# Designing a minibinder against an AsnC family protein

The target is an AsnC family protein from Roseobacteraceae.

Target sequence: MTTCVFIQIRCKPGTTYRVAEEIALKEIHSELYSTSGDFDLMMKLYIPEDADVGKYINEHLLDIEGIERSLTTLTFKAF

Starting binder: DEELRRELRPALRRIVEAWARETGREDEAERYVRAVDLAIERLDSDRLRRYLEYLRRRARREGERGALASSPRRYTLPLTLAQAAMNQ

Predicted complex (target, then binder):
Amino acid sequence: MTTCVFIQIRCKPGTTYRVAEEIALKEIHSELYSTSGDFDLMMKLYIPEDADVGKYINEHLLDIEGIERSLTTLTFKAF
Amino acid sequence: DEELRRELRPALRRIVEAWARETGREDEAERYVRAVDLAIERLDSDRLRRYLEYLRRRARREGERGALASSPRRYTLPLTLAQAAMNQ
């Protein structure tokens, strides 16, 4: 079983596409979009139900240069 | 590094062309391929190796599992490379 999570990513100026390329190599995303507003990327992903969500995200995003911050949104029910 | 680019270029081209067919964007395919080619010329050695290793891993998975191993996630790398090159 997996949990659907959304992560908004704010990137350092000029780095958004490099960050997206690094995410592509990791293949952790199911969908990835560039966005307007306070964040630069919106990522949808599925995390194993028994995993610590914070630890899982840190392990996959920690080594990506260019990320200033991220905001994780957990989901509970899909309609 | 020219040997790596020679292998990487057709691999990424094939993915862009598949994306264009599956999404009905055949009229944009050449533009995206040219953008990917430009992006490849600008990659340093580390990125060339990492991206080629990624594509080799994907090719092995697809060969072992057939067509069912294909995934839209495979489009992310060439599309982001293309978009970065087109936005410069």
């Amino acid at each position: 079983m997996t949990t659907c999570v959304f992560i908004q990513i704010r990137c350092k100026p000029g780095t958004t596409y490099r960050v997206a390329e690094e995410i592509a190599l990791k293949e952790i995303h199911s969908e990835l979009y560039s966005t307007s507003g306070d964040f630069d990327l919106m990522m949808k992903l599925y995390i194993p139900e028994d995993a610590d969500v914070g630890k899982y995200i840190n392990e996959h995003l920690l080594d990506i240069e260019g990320i200033e911050r991220s905001l994780t949104t957990l989901t509970f029910k899909a309609f | 590094d020219e040997e790596l680019r020679r292998e990487l270029r057709p691999a990424l081209r094939r993915i862009v062309e598949a994306w264009a067919r599956e999404t009905g964007r055949e009229d944009e395919a050449e533009r995206y391929v040219r953008a990917v080619d430009l992006a490849i010329e600008r990659l340093d050695s580390d990125r060339l190796r990492r991206y080629l290793e990624y594509l080799r891993r994907r090719a092995r998975r697809e060969g072992e599992r057939g067509a069912l191993a294909s995934s839209p996630r495979r489009y992310t790398l060439p599309l982001t490379l293309a978009q970065a090159a087109m936005n410069q």

All structures and binding effects here, however plausible, are computed predictions and have not been measured.

## The surface around target Y17 and E21

The first variant, E41A/Q83E, is predicted to strengthen binding. Binder position 41, in helix 2, has no lasting contact with the target before or after. In helix 4, E83 lies against target Y17 just as the glutamine does. These contacts do not explain the gain. The variant becomes the parent, the best design so far, on which further edits are made.

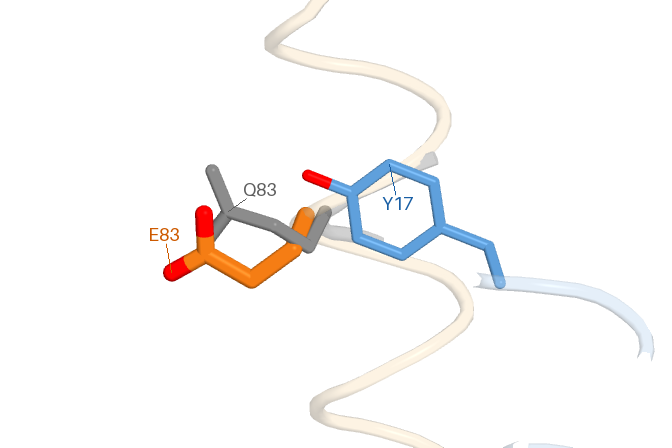
Q83E beside target Y17, with the old side chain in gray, the new one in orange and the target in blue. Each close-up shows one of several predicted models, with close polar atoms joined by dashes; the text follows the consensus of the predictions, so the two can differ.

For Y51H/T80V, the predicted effect is positive. In helix 3, H51 keeps the tyrosine's hydrogen bond to target E21 and its contact with L25, and also packs against E21. In helix 4, T80 touches only target A20, whereas V80 also reaches Y17 and E21. Trading a hydroxyl for a methyl plausibly suits this patch of ring and aliphatic carbons, though either edit could be responsible. Binder R57 gains a hydrogen bond to the target's L25 backbone, while Y54 and R58 lose polar contacts with target E27. Both edits are carried forward.

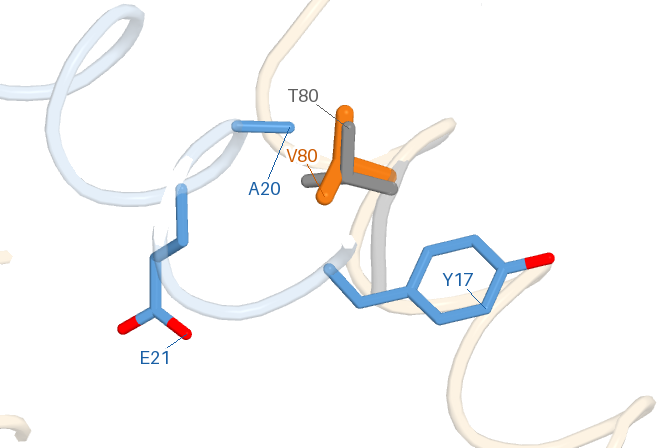
T80V with target Y17, A20 and E21.

R57Q/V80A/A84S is predicted to destabilize the complex. In helix 3, glutamine gives up R57's hydrogen bond to the target's L25 backbone and its salt bridge to E27. In helix 4, A80 no longer reaches target Y17, S84 only grazes it, and N87 loses its hydrogen bond to it. Lost charge pairing and poorer coverage of the ring may both contribute. The parent stays.

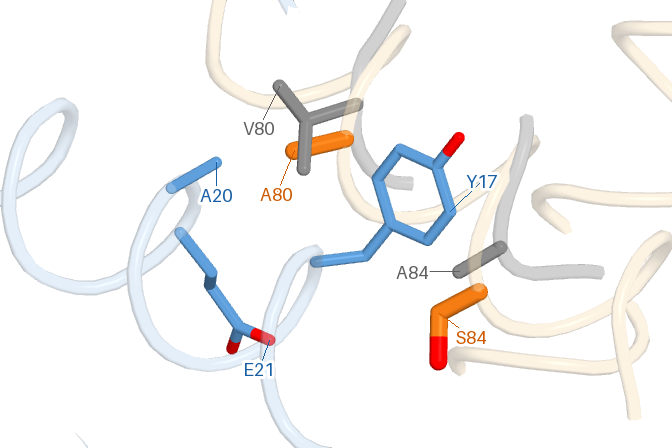
V80A and A84S near target Y17, A20 and E21.

L43W/N87A leaves predicted binding about the same. Binder loop position 43 only skims target E21, even as tryptophan. In helix 4, A87 still rests on target Y17 but cannot form the asparagine's hydrogen bond, which suggests that this bond is dispensable here. Neither edit is kept.

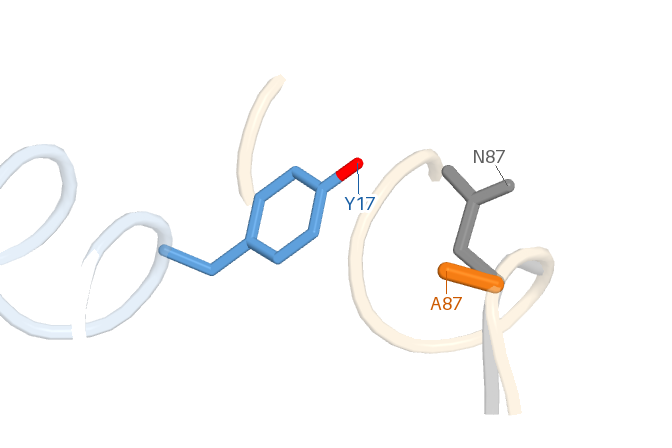
N87A next to target Y17.

## Helix 3 and the target's E21, L25 and E27

H51R/Y54G is predicted to weaken binding greatly. No reliable binding pose emerges, so only the parent's contacts can guide us. There, binder H51 and Y54 both lie against target L25, with H51 also meeting E21 and Y54 meeting E27. Glycine removes a ring and tends to loosen a helix, and a long arginine may fit poorly in place of histidine. The variant is dropped.

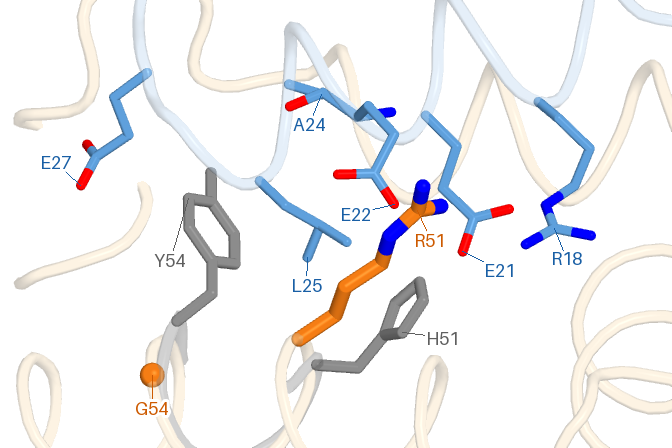
H51R and Y54G laid onto the parent's pose, near target E21, L25 and E27.

The predicted effect of R57F/E83V is strongly negative, and the binder's placement is again uncertain. Phenylalanine can supply neither R57's hydrogen bond to the target's L25 backbone nor its charge opposite E27. Valine puts a branched residue, less suited to a helix, where E83 meets target Y17. Either could be costly, and the parent is retained.

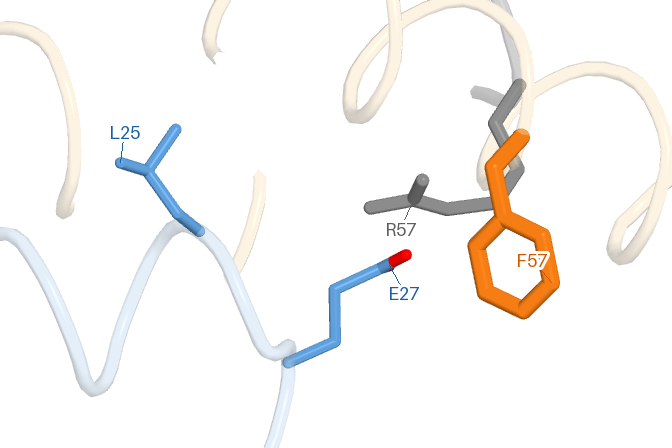
R57F laid onto the parent's pose, beside target L25 and E27.

With R47A/H51L/R57K, the complex is predicted to be greatly destabilized. No dependable pose is found. In the parent, binder R47 forms a salt bridge with target E21 and H51 hydrogen-bonds to it, which alanine and leucine cannot do. Lysine keeps the charge at 57 but has less reach. Stripping both partners from target E21 is a possible cause, and all three edits are discarded.

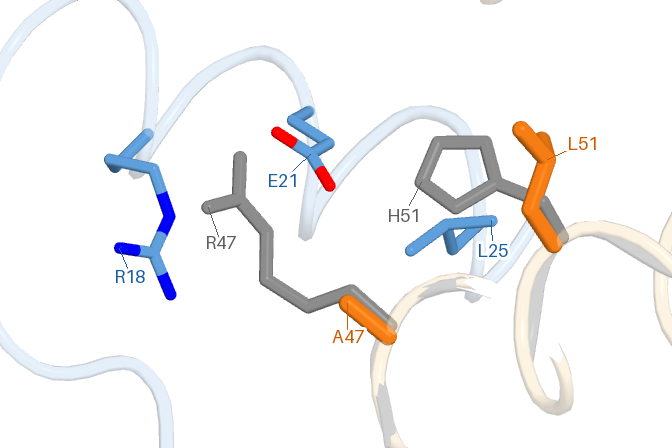
R47A and H51L laid onto the parent's pose, with target R18, E21 and L25.

R61Q/L77F is predicted to weaken binding sharply. In helix 3, R61's salt bridge to target E27 dwindles to a marginal touch. In helix 4, L77 sits against target A24 and L25, whereas F77 meets only L25. A rigid ring may fit this small hydrophobic patch less well than leucine, although the edits are not tested separately. The parent stands.

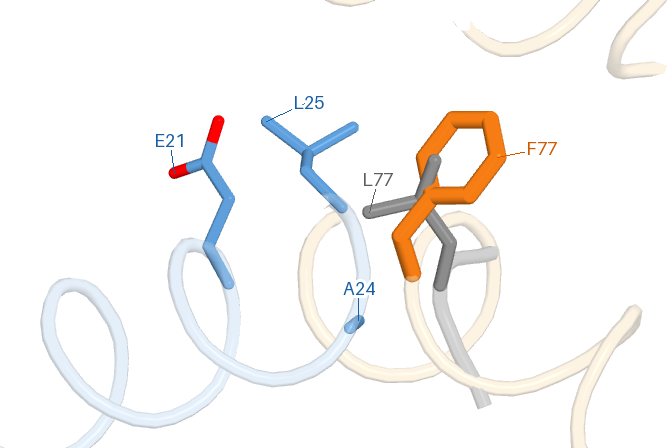
L77F with target E21, A24 and L25.

## The interface from target Y17 to H29

R6A/R61A/A84H is predicted to stabilize the complex. Binder position 6, in helix 1, has no persistent target contact either way. A61 gives up the salt bridge to target E27, and R57 loses its own, but binder R58 and Y54 regain their polar contacts with that glutamate. In helix 4, H84 extends the alanine's packing from target Y17 to R18, a plausible benefit of a flat ring beside tyrosine and arginine. This variant becomes the parent. Since R61 can be spared here, suspicion for the previous result shifts toward L77F.

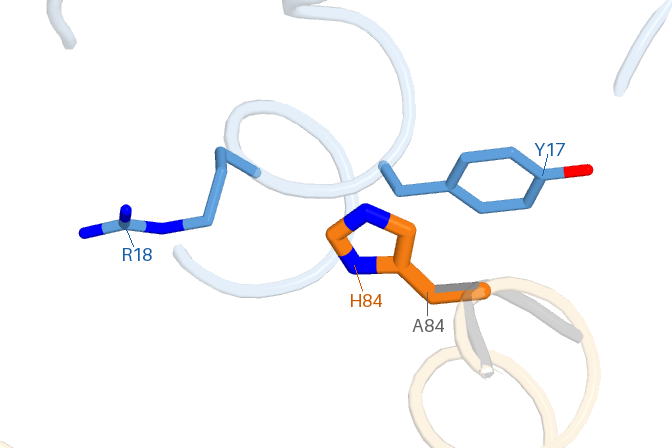
A84H with target Y17 and R18.

For H51I/Y54M, the predicted effect is negative. Both new helix 3 residues still pack against target L25, but the hydrogen bonds from position 51 to target E21 and from 54 to E27 disappear. Binder R73 also loses its salt bridge to E27 and its bond to the target's H29 backbone. Hydrophobic contact alone seems not to make up for these combined losses, and the edits are set aside.

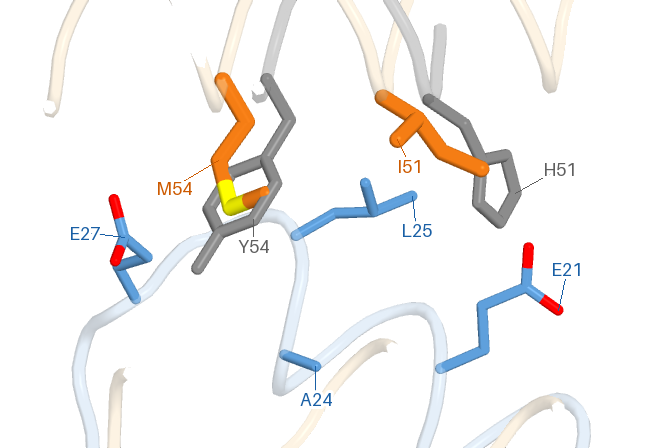
H51I and Y54M near target E21, L25 and E27.

H51V/E83D has essentially no predicted effect on binding. Binder V51 loses target E21 and scarcely reaches L25. Meanwhile D83 adds a hydrogen bond to target Y17, though binder V80 and N87 stop packing against that ring. Gains and losses may cancel, but H51's hydrogen bond is evidently not indispensable. The parent is unchanged.

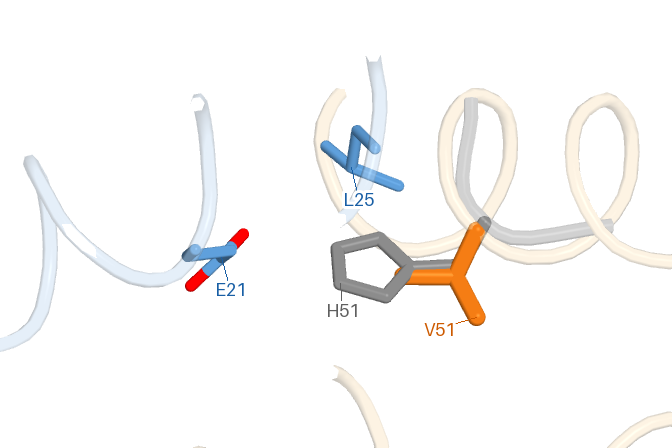
H51V beside target E21 and L25.

Y54F/R73K/V80W is predicted to destabilize the complex severely. Binder F54 keeps its packing but lacks the hydroxyl that bonds to target E27. In helix 4, R73 engages target E27, H29 and S30, whereas K73 retains only a bond to the H29 backbone. W80 bonds to the target's Y17 backbone and reaches S34 and L41, yet leaves E21, and binder T76 loses its hold on target A24 and H29. The bulky ring may unseat helix 4, so added contacts need not mean a better fit. None of these edits is kept.

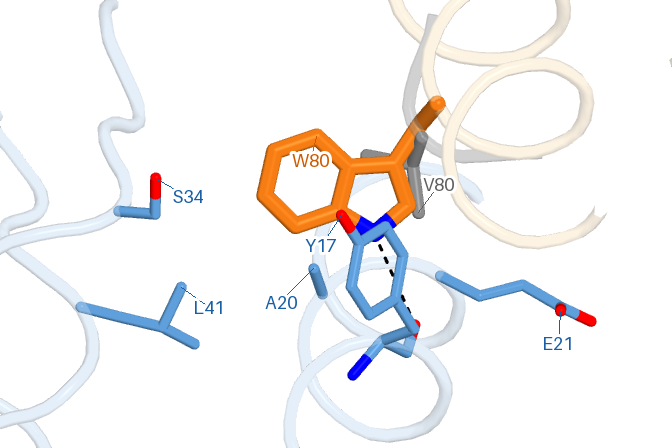
V80W among target Y17, A20, E21, S34 and L41.

## The target's charged side chains and their neighbors

R58H/N87G is predicted to weaken binding substantially. In helix 3, the shorter, mostly neutral H58 only brushes target E27, where arginine forms a salt bridge. Binder Y54's hydrogen bond and R73's packing with E27 also go, although R57 regains its salt bridge. G87 loses target Y17 altogether, unlike the earlier alanine, and may fray the end of helix 4. Damage at either site could explain the result, and the parent remains.

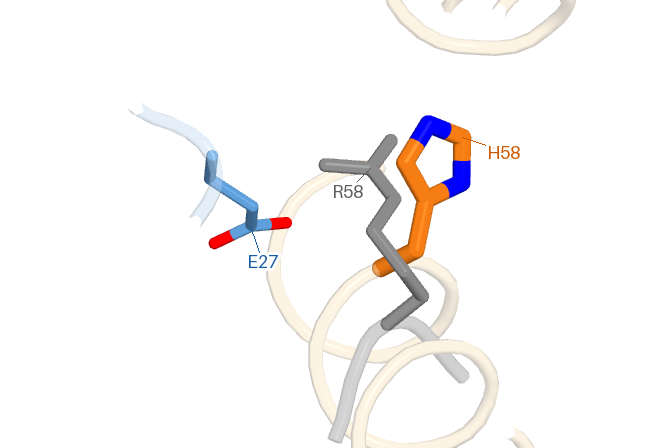
R58H beside target E27.

R50N/Y54V has a strongly negative predicted effect, with no trustworthy pose to inspect. In the parent's helix 3, R50 pairs with target E22, despite lying near the like-charged K26, and Y54 spans target L25 and E27. Asparagine lacks the charge and valine lacks the ring and hydroxyl, so both contacts probably suffer. The variant is not kept.

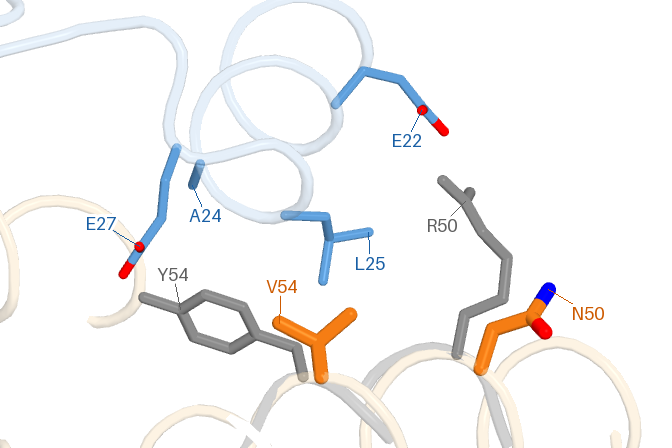
R50N and Y54V laid onto the parent's pose, near target E22, L25 and E27.

R47Q/R73M is predicted to weaken binding. Binder Q47 loses the salt bridge to target E21 and the packing against R18. M73 still lies on target H29 and S30, but cannot form the arginine's backbone hydrogen bonds or its salt bridge to E27. Removing positive charge opposite two glutamates is the likely cost, apparently outweighing any relief of repulsion from target R18. The parent keeps both arginines.

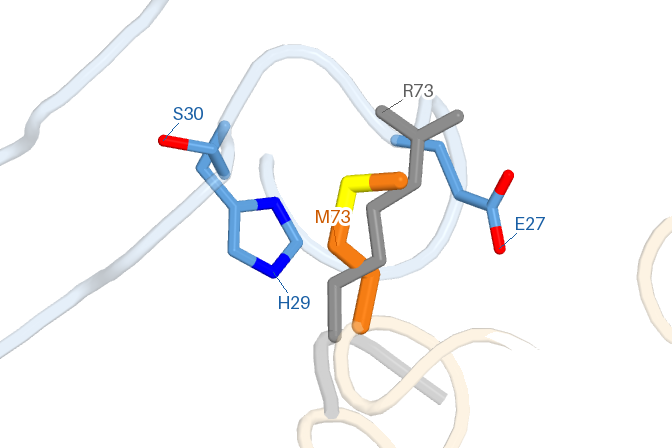
R73M with target E27, H29 and S30.

V80R/H84L is predicted to destabilize the complex markedly, and no convincing pose results. A long, charged arginine may not fit where binder V80 nestles among target Y17, A20 and E21. Leucine also replaces the H84 ring that lies against target Y17 and R18. These edits are dropped too.

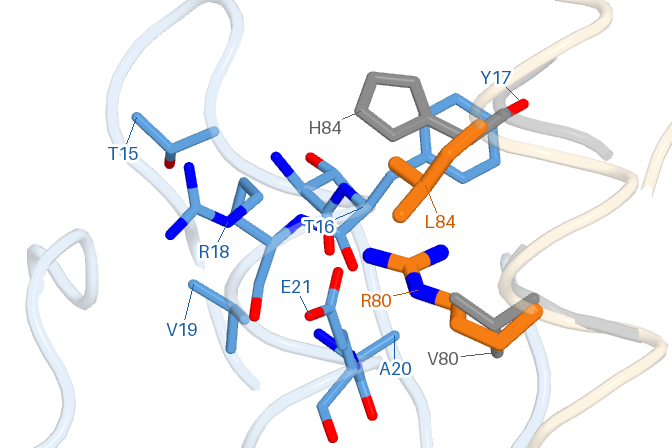
V80R and H84L laid onto the parent's pose, near target Y17, R18, A20 and E21.

## What the target asks of a binder

The best design carries R6A/E41A/Y51H/R61A/T80V/Q83E/A84H. It is predicted to bind far more strongly than the starting binder, with a confidently modelled interface.

Final binder: DEELRAELRPALRRIVEAWARETGREDEAERYVRAVDLAIARLDSDRLRRHLEYLRRRARAEGERGALASSPRRYTLPLVLAEHAMNQ

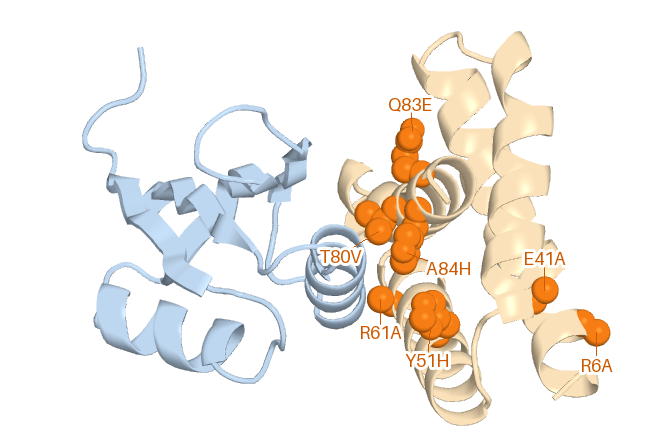
The final complex, with the target in pale blue, the binder in pale orange and side chains that differ from the start as orange spheres.

Every variant combines edits, so preferences at single positions remain inferences. On binder helix 4, the predictions favor a close fit to the target's helix: leucine at 77 against A24 and L25, compact valine at 80 against Y17, A20 and E21, and histidine at 84 against Y17 and R18. Binder E83 and N87 complete the cover of target Y17, with aspartate and alanine, respectively, apparently tolerated. Binder T76, never edited, hydrogen-bonds to target H29.

Elsewhere they favor long, positive side chains: binder R47 opposite target E21, R50 opposite E22, R58 opposite E27, R57 at the L25 backbone, and R73 at E27 and the nearby backbone. Binder Y54 suits target L25 and E27 by combining a ring with a hydroxyl. Histidine serves at 51, though with some latitude, and 61 needs no charge.

The changes to avoid, by these predictions, are bulkier residues at binder 77 and 80, shrinking V80, glycine in the contact helices, and replacing Y54 or the remaining interface arginines.